Designing a minibinder against CcmA

The target is the bacterial cell shape determination protein CcmA: MFQSKKTNNSISSILGPEIKIEGNINAKGDLLIYGEVTGDVNSEGTINSSKGSLVQGNLTAENASIHGKITGDLSIKNKVILGKNSHLEGNLEAAIITIEEGAKFDGMCHMIREEKQDKKIQSIHDANFSTKNETA

The starting binder has 84 residues: MTFEEFKKELKKRVGIDEVSKIGHNRRFRHKDYQVNVFYNKRDKDKPYNISVFKISGKTARMEYSKRRLTVDGMFEVLKEILEQ

Backbone model:
């Protein structure tokens, strides 16, 4: 058993459908949310929200799979999926953003680039059009 | 601009007839893409933000985003996207 990464042996936590939390949550492992949270939710792993769940606050995680309602901003390091029953009111940032047919999203959606130098250089497409549009 | 003005200008400038919205997020489909235009009324100077998703079956993956655009800048970007 020589696995080295934090999430491979991470403890999953489950917030059941009848729980209501007022306060911030900090988890090292994956977090499944079936109930309600009013406050910020931070995980070093994956946050999965269930149909019928409600989060009022900001979410930070490595990955997220959203199937309930969130009012707040999502700051995701890698991958986010907005499922068909999801309803996000707030801004979303992630490296990879996937939405399912039926997802409801009201906010800005921004794809994060993992590039140190590239902020000013280039995807070929962005370098030509984006610079002109931002000055216009 | 209002959503009704946006629909009129979108049809006039880029030829898109069907646009829907959820809150301040205005969206339409073009070929295999879903295009979202978010109007951020708190940004008085550059309130428009574009997100483009490539549709594949019942999912769509974001391939492009651009933040903080003027009205004219937003339509310039949309025109370039829709010409592809």
């Amino acid at each position: 058993m020589f696995q080295s990464k934090k999430t491979n042996n991470s403890i999953s936590s489950i917030l059941g459908p009848e729980i209501k939390i007022e306060g911030n949550i900090n988890a090292k492992g994956d977090l499944l949310i079936y109930g309600e949270v009013t406050g910020d939710v931070n995980s070093e792993g994956t946050i999965n929200s269930s149909k019928g769940s409600l989060v009022q606050g900001n979410l930070t995680a490595e990955n997220a799979s959203i199937h309930g309602k969130i009012t707040g901003d999502l700051s995701i390091k890698n991958k986010v999926i907005l499922g068909k029953n999801s309803h996000l009111e707030g801004n979303l940032e992630a490296a990879i953003i996937t939405i399912e047919e039926g997802a409801k999203f009201d906010g800005m959606c921004h794809m994060i680039r993992e590039e140190k130098q590239d902020k000013k250089i280039q995807s070929i497409h962005d370098a030509n059009f984006s610079t002109k549009n931002e000055t216009a | 601009m209002t959503f009704e003005e946006f629909k009129k200008e979108l049809k006039k400038r880029v030829g898109i007839d069907e646009v829907s919205k959820i809150g301040h997020n205005r969206r339409f489909r073009h070929k295999d893409y879903q295009v979202n235009v978010f109007y951020n009324k708190r940004d008085k100077d550059k309130p428009y933000n574009i997100s483009v998703f490539k549709i594949s079956g019942k999912t769509a993956r974001m391939e492009y985003s651009k933040r903080r655009l003027t009205v004219d800048g937003m339509f310039e970007v949309l025109k370039e996207i829709l010409e592809q």

The site runs from the target's Ile96 to Met111, mostly along strands. The binder's fifth strand pairs backbone to backbone with the target's Ile97 and Ile99, while its other strands face the stretch from Lys104 to Cys109. All structures and outcomes here are model predictions, so experiments might show otherwise. Each variant makes replacements in the binder and is compared with the best design so far.

What is the likely effect of lysine 58 to tyrosine, arginine 61 to alanine, tyrosine 64 to lysine and threonine 70 to serine? Lys58 shares a backbone hydrogen bond with the target's Glu101, Arg61 rests on its Ile96, and the other two only graze it. Binding is predicted to weaken. The backbone bond survives, but the binder shifts and Ala61 no longer rests on Ile96. No single replacement can be blamed.

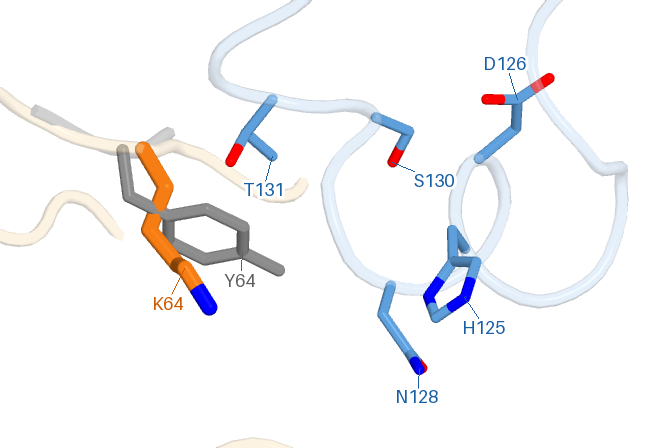
Tyrosine 64 to lysine, with the old side chain gray, the new one orange and target residues, including Asn128 and Ser130, blue. Throughout, dashed lines are the polar contacts of just the one model drawn; only those that persist from model to model count as bonds in the text.

Does the binder attach better after asparagine 25 to aspartate and serine 65 to arginine? Asn25 hydrogen-bonds to the backbone of the target's Phe105, and Ser65 to its His110. No, predicted binding is far worse, with no reliable placement. Aspartate lacks asparagine's hydrogen-bond donor, and arginine may crowd its neighbors.

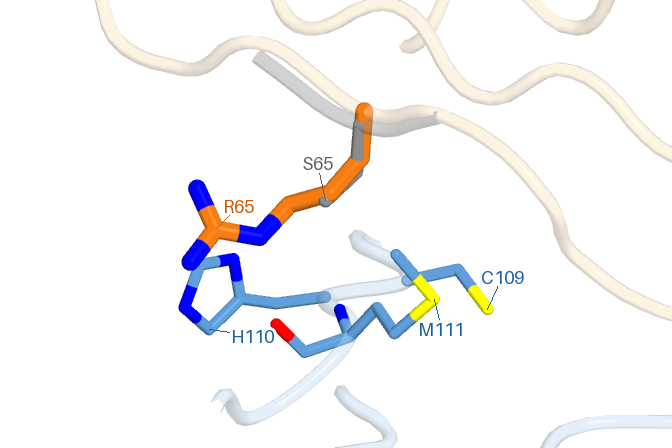
Serine 65 to arginine, overlaid on the earlier pose near the target's His110.

True or false: phenylalanine 53 to tyrosine with tyrosine 64 to leucine favors binding. Phe53 lies against the target's Ile99, and Tyr64 brushes its Met111. False; the predicted loss is large. Tyr53 still meets Ile99, but the binder shifts and loses contacts with the target's Ile96, Lys104 and Cys109. A hydroxyl may be unwelcome on this nonpolar patch.

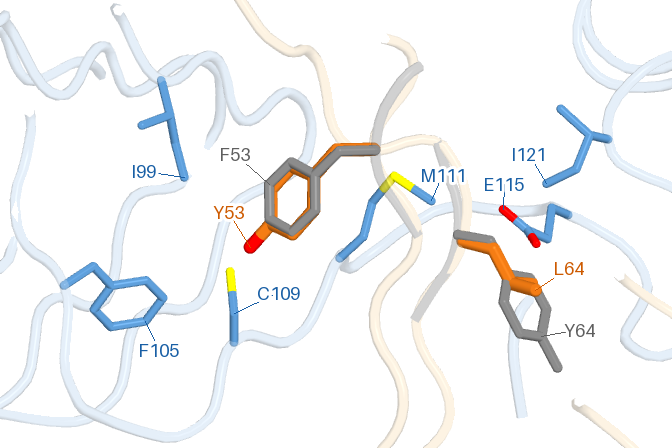
Phenylalanine 53 to tyrosine and tyrosine 64 to leucine near the target's Ile99 and Met111, with the old binder overlaid on the new pose.

What should follow from phenylalanine 53 to aspartate and valine 77 to leucine? Phe53 covers the target's Ile99, while Val77, in a helix, has no lasting target contact. A large loss is predicted, and the binder finds no dependable position. Burying a charge against isoleucine is a plausible cause.

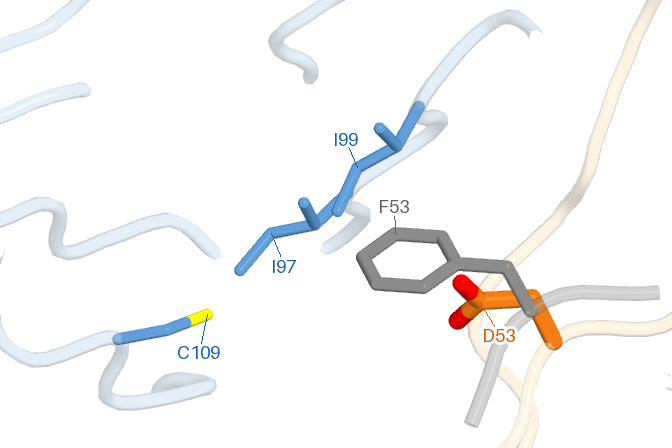
Phenylalanine 53 to aspartate beside the target's Ile97 and Ile99.

Is attachment improved by arginine 27 to threonine, threonine 59 to alanine, arginine 61 to isoleucine and methionine 62 to leucine? Arg27 grazes the target's Ala103, Thr59 meets its Glu100 and Arg61 its Ile96. Met62 bonds to the target's Ile97 backbone and nestles against Ile97 and Cys109 through Met111. No, predicted binding is about as before. Leu62 keeps these contacts, as suits a similar hydrophobic residue. Packing at 59 and 61 fades, while binder His24 gains a hydrogen bond to the target's Asp106.

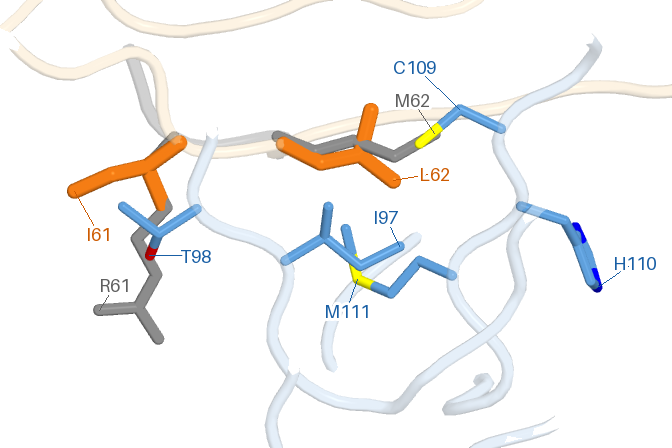
Methionine 62 to leucine and arginine 61 to isoleucine near the target's Ile97 and Thr98, with the old binder overlaid on the new pose.

True or false: alanine 60 to phenylalanine with serine 65 to phenylalanine helps binding. Ala60 pairs with and touches the target's Ile99, and Ser65 bonds to its His110. False; predicted binding falls. The rings reach more of the target, including Glu100 and Gln117, but the binder moves and loses its packing on Ile96 and Lys104. The added bulk may disturb the fit.

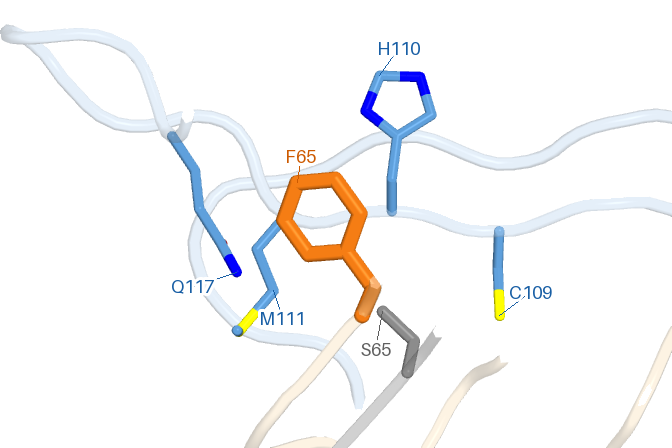
Serine 65 to phenylalanine near the target's His110, Met111 and Gln117.

What comes of asparagine 25 to glutamate, phenylalanine 53 to glutamine, arginine 61 to serine and methionine 62 to glutamine? Asn25 bonds to the target's Phe105, and the others cover its Ile99, Ile96 and Ile97, respectively. Binding is expected to fall sharply, and no credible pose emerges. Polar groups probably make poor partners for these isoleucines.

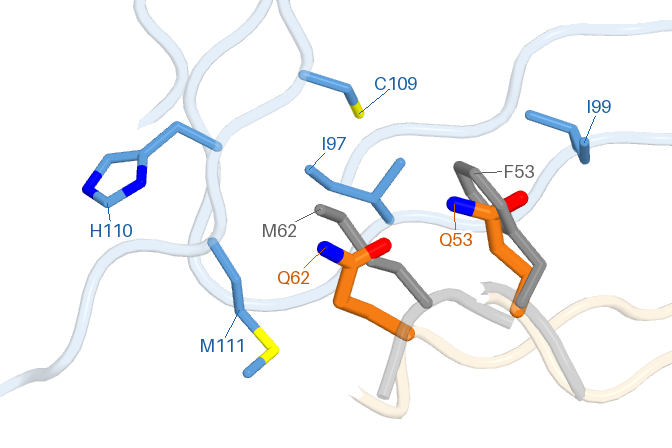
Methionine 62 and phenylalanine 53 to glutamine, overlaid on the earlier pose near the target's Ile97 and Ile99.

Does the binder hold better after asparagine 25 to phenylalanine and glutamate 76 to serine? Asn25 bonds to the target's Phe105 backbone, while helical Glu76 makes no steady contact. No, the prediction is far worse, without a trustworthy pose. A large ring that cannot hydrogen-bond seems ill suited to exposed backbone.

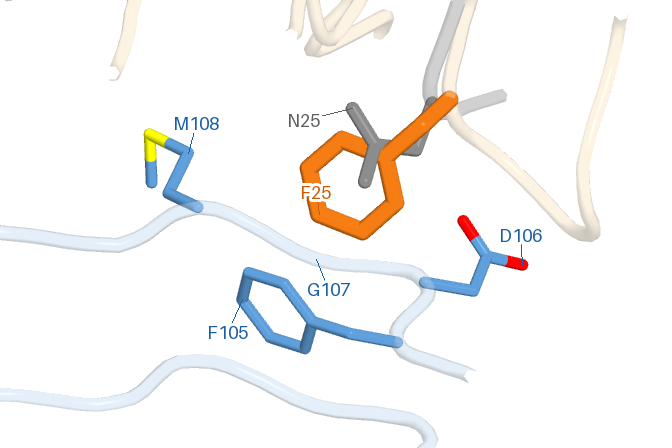
Asparagine 25 to phenylalanine, overlaid on the earlier pose near the target's Phe105 and Asp106.

True or false: asparagine 25 to aspartate with glutamate 80 to glycine favors binding. Asn25 has its bond to the target's Phe105, and Glu80 skims its Phe129. False; a loss is predicted. Asp25 makes no lasting contact, and binder Arg27 takes over the bond. The target's Asp106 may repel the new charge, though glycine could also loosen the binder's helix.

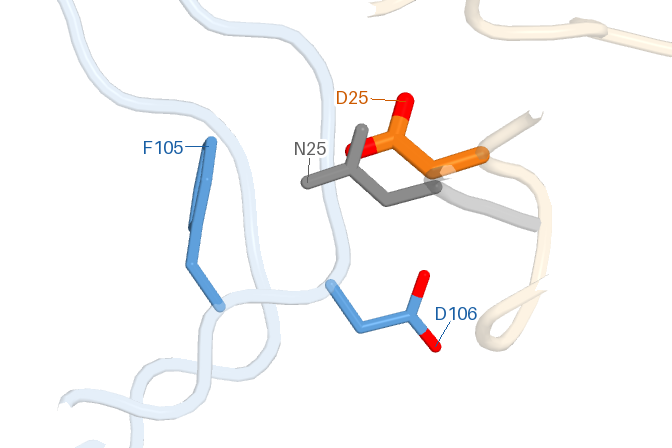
Asparagine 25 to aspartate near the target's Phe105 and Asp106.

What is the likely result of phenylalanine 53 to glycine, arginine 61 to histidine, serine 65 to glutamine and leucine 69 to phenylalanine? The first three meet the target's Ile99, Ile96 and His110, respectively; Leu69 has no steady partner. A large loss is predicted. His61 and Gln65 bond to the target's Thr98 and Cys109, but Gly53 has no side chain to cover Ile99, which probably outweighs those bonds.

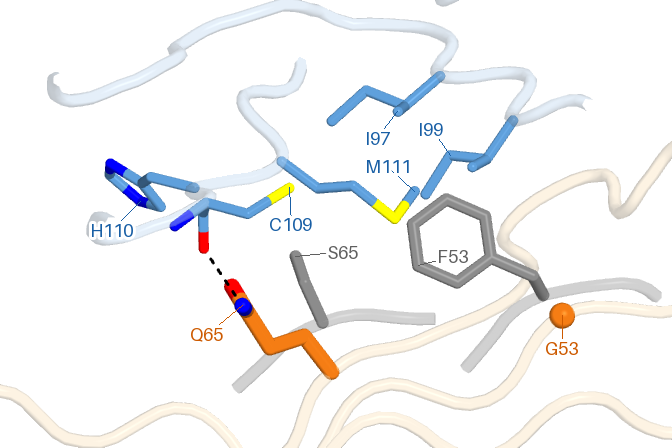
Serine 65 to glutamine and phenylalanine 53 to glycine near the target's Ile99, Cys109 and His110.

Is attachment stronger after arginine 27 to leucine, phenylalanine 38 to tyrosine, phenylalanine 53 to methionine and lysine 58 to glutamate? In order, the old residues meet the target's Ala103, Gly107 and Met108, Ile99, and Glu101. No, it is predicted to be far weaker, with no reliable placement. Methionine may not substitute for the ring at 53, and Glu58 brings like charges together, but the causes cannot be separated.

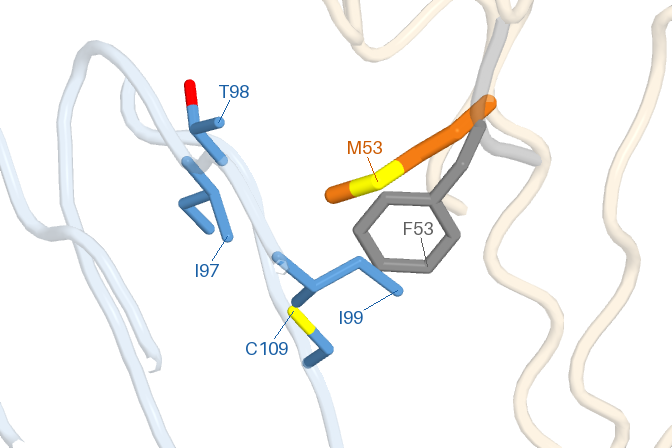
Phenylalanine 53 to methionine, overlaid on the earlier pose near the target's Ile97 and Ile99.

True or false: isoleucine 22 to phenylalanine with methionine 62 to leucine favors binding. Ile22, in the first strand, leans on the target's Lys104, and Met62 sits among its Ile97, Cys109, His110 and Met111. True, as predicted, and this becomes the best design so far. Phe22 spreads across the target's Lys104, Phe105 and Asp106, while Leu62 keeps all but the His110 contact. Either may improve the packing.

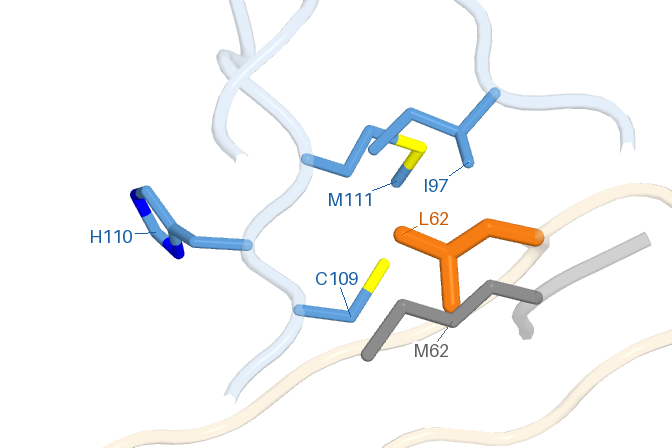
Methionine 62 to leucine among the target's Ile97, Cys109 and Met111.

What should follow from asparagine 36 to methionine, phenylalanine 38 to tyrosine, glutamate 63 to glutamine and serine 65 to valine? Asn36 has no steady contact, Phe38 covers the target's Gly107 and Met108, Glu63 grazes its Met111, and Ser65 bonds to its His110 and Met111. A gain is predicted, and all four are carried forward. Met36 lightly touches the target's Ile99 and Phe105, Tyr38 extends to Asp106, and Val65 rests on Cys109. Broader nonpolar coverage may explain the shared gain.

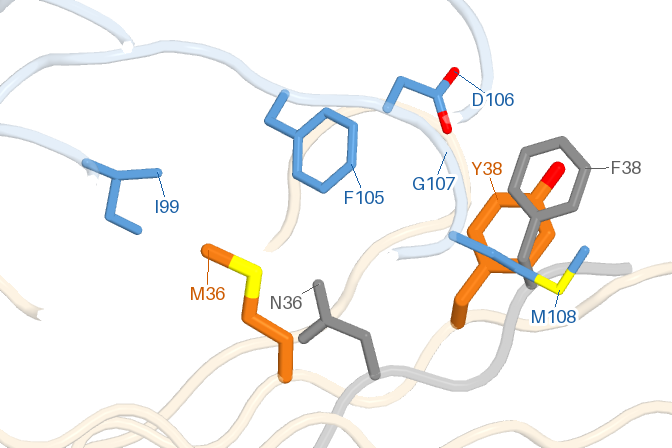
Phenylalanine 38 to tyrosine and asparagine 36 to methionine near the target's Ile99, Phe105 and Met108.

Does the binder attach better after asparagine 25 to serine and lysine 46 to glutamine? Asn25 bonds to the target's Phe105, while Lys46, in a loop, has no regular partner. No, predicted binding is about the same, so neither is kept. Ser25 bonds to the target's Asp106 instead, suggesting that another small, neutral hydrogen-bonding residue can serve here.

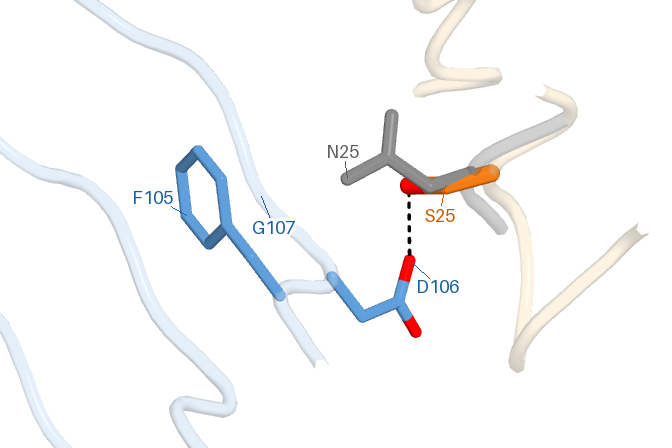
Asparagine 25 to serine near the target's Phe105 and Asp106.

True or false: phenylalanine 22 to isoleucine with serine 51 to aspartate helps binding. Phe22 touches the target's His87 and Lys104 through Asp106, while Ser51 now only brushes its Cys109. True; predicted binding improves, and both are kept. The restored Ile22 packs only on Lys104, so the ring appears dispensable. Asp51 rests against Cys109 and hydrogen-bonds to its backbone, probably accepting from the amide.

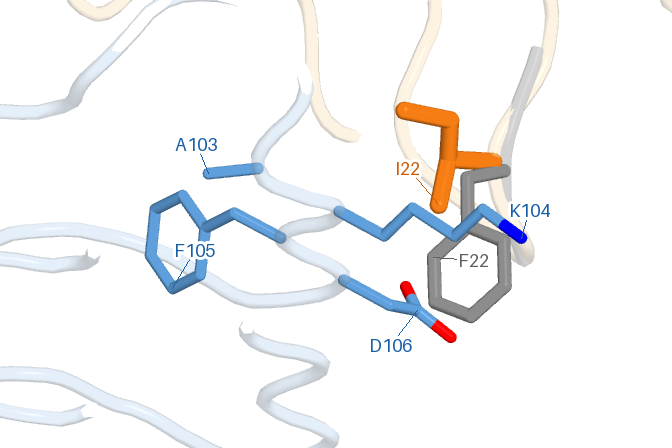
Phenylalanine 22 to isoleucine near the target's Lys104, with the old binder overlaid on the new pose.

What is the likely effect of methionine 36 to leucine and arginine 61 to histidine? Met36 now lies against the target's Phe105, and Arg61 against its Ile96. No real change is predicted, and neither is kept. Leu36 preserves the hydrophobic contact, while His61 trades Ile96 for packing and a hydrogen bond with the target's Thr98, apparently an even exchange.

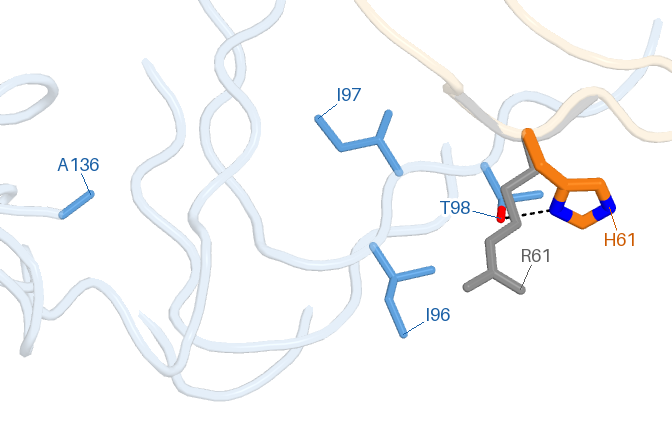
Arginine 61 to histidine near the target's Ile96 and Thr98.

Does the binder hold better after tyrosine 38 to phenylalanine and alanine 60 to isoleucine? Tyr38 covers the target's Gly107 and Met108, and Ala60 pairs with its Ile99 backbone. No, predicted binding is far worse. Both interactions persist and Ile60 packs against Ile99, but the binder shifts and its Met36 leaves the target's Phe105. Crowding at 60 would fit the earlier phenylalanine variant, although the missing hydroxyl at 38 may also matter.

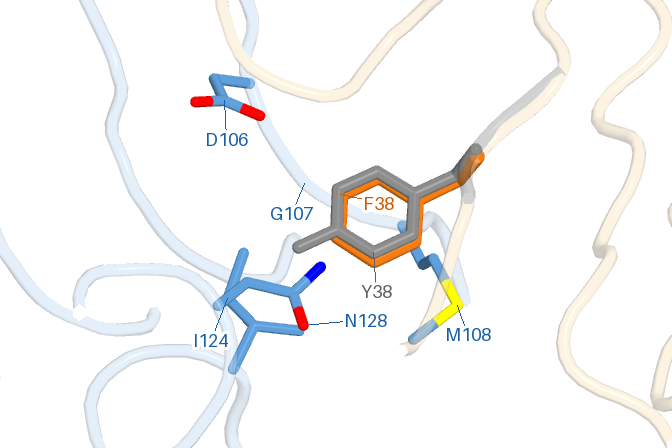
Tyrosine 38 to phenylalanine near the target's Gly107 and Met108, with the old binder overlaid on the new pose.

The best design overall is the variant that restores Ile22 and adds Asp51. It differs from the start at Met36, Tyr38, Asp51, Leu62, Gln63 and Val65, and is predicted to bind far better, with a confidently modelled interface.

Its sequence is: MTFEEFKKELKKRVGIDEVSKIGHNRRFRHKDYQVMVYYNKRDKDKPYNIDVFKISGKTARLQYVKRRLTVDGMFEVLKEILEQ

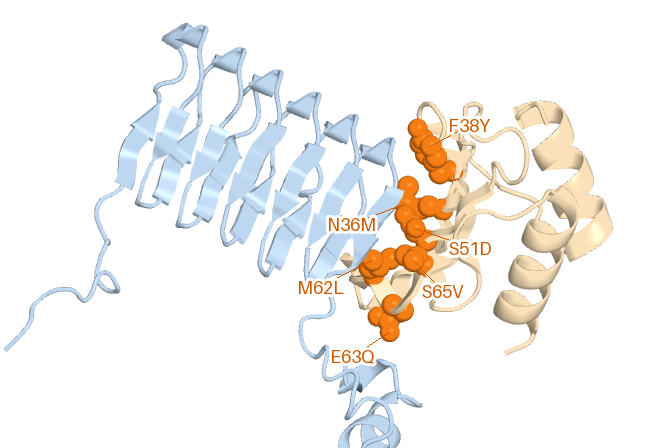
The final complex, with the target pale blue, the binder pale orange and side chains that differ from the start as orange spheres.

The predictions favor a binder whose residues 58, 60 and 62 pair with the backbone of the target's Glu101, Ile99 and Ile97. Hydrophobic side chains fill in alongside: phenylalanine at 53 against the target's Ile99, leucine or methionine at 62 against Ile97, Cys109 and Met111, methionine or leucine at 36 against Phe105, and tyrosine at 38 over Gly107 and Met108. Hydrogen bonds to the target come from asparagine or serine at 25 and aspartate at 51.

The predictions disfavor replacing the binder's Phe53, putting acidic or bulky residues at 25, and enlarging Ala60 or placing large side chains at 65. Because replacements always come in groups, these preferences are inferences, best supported at 53 and 25, where several variants agree.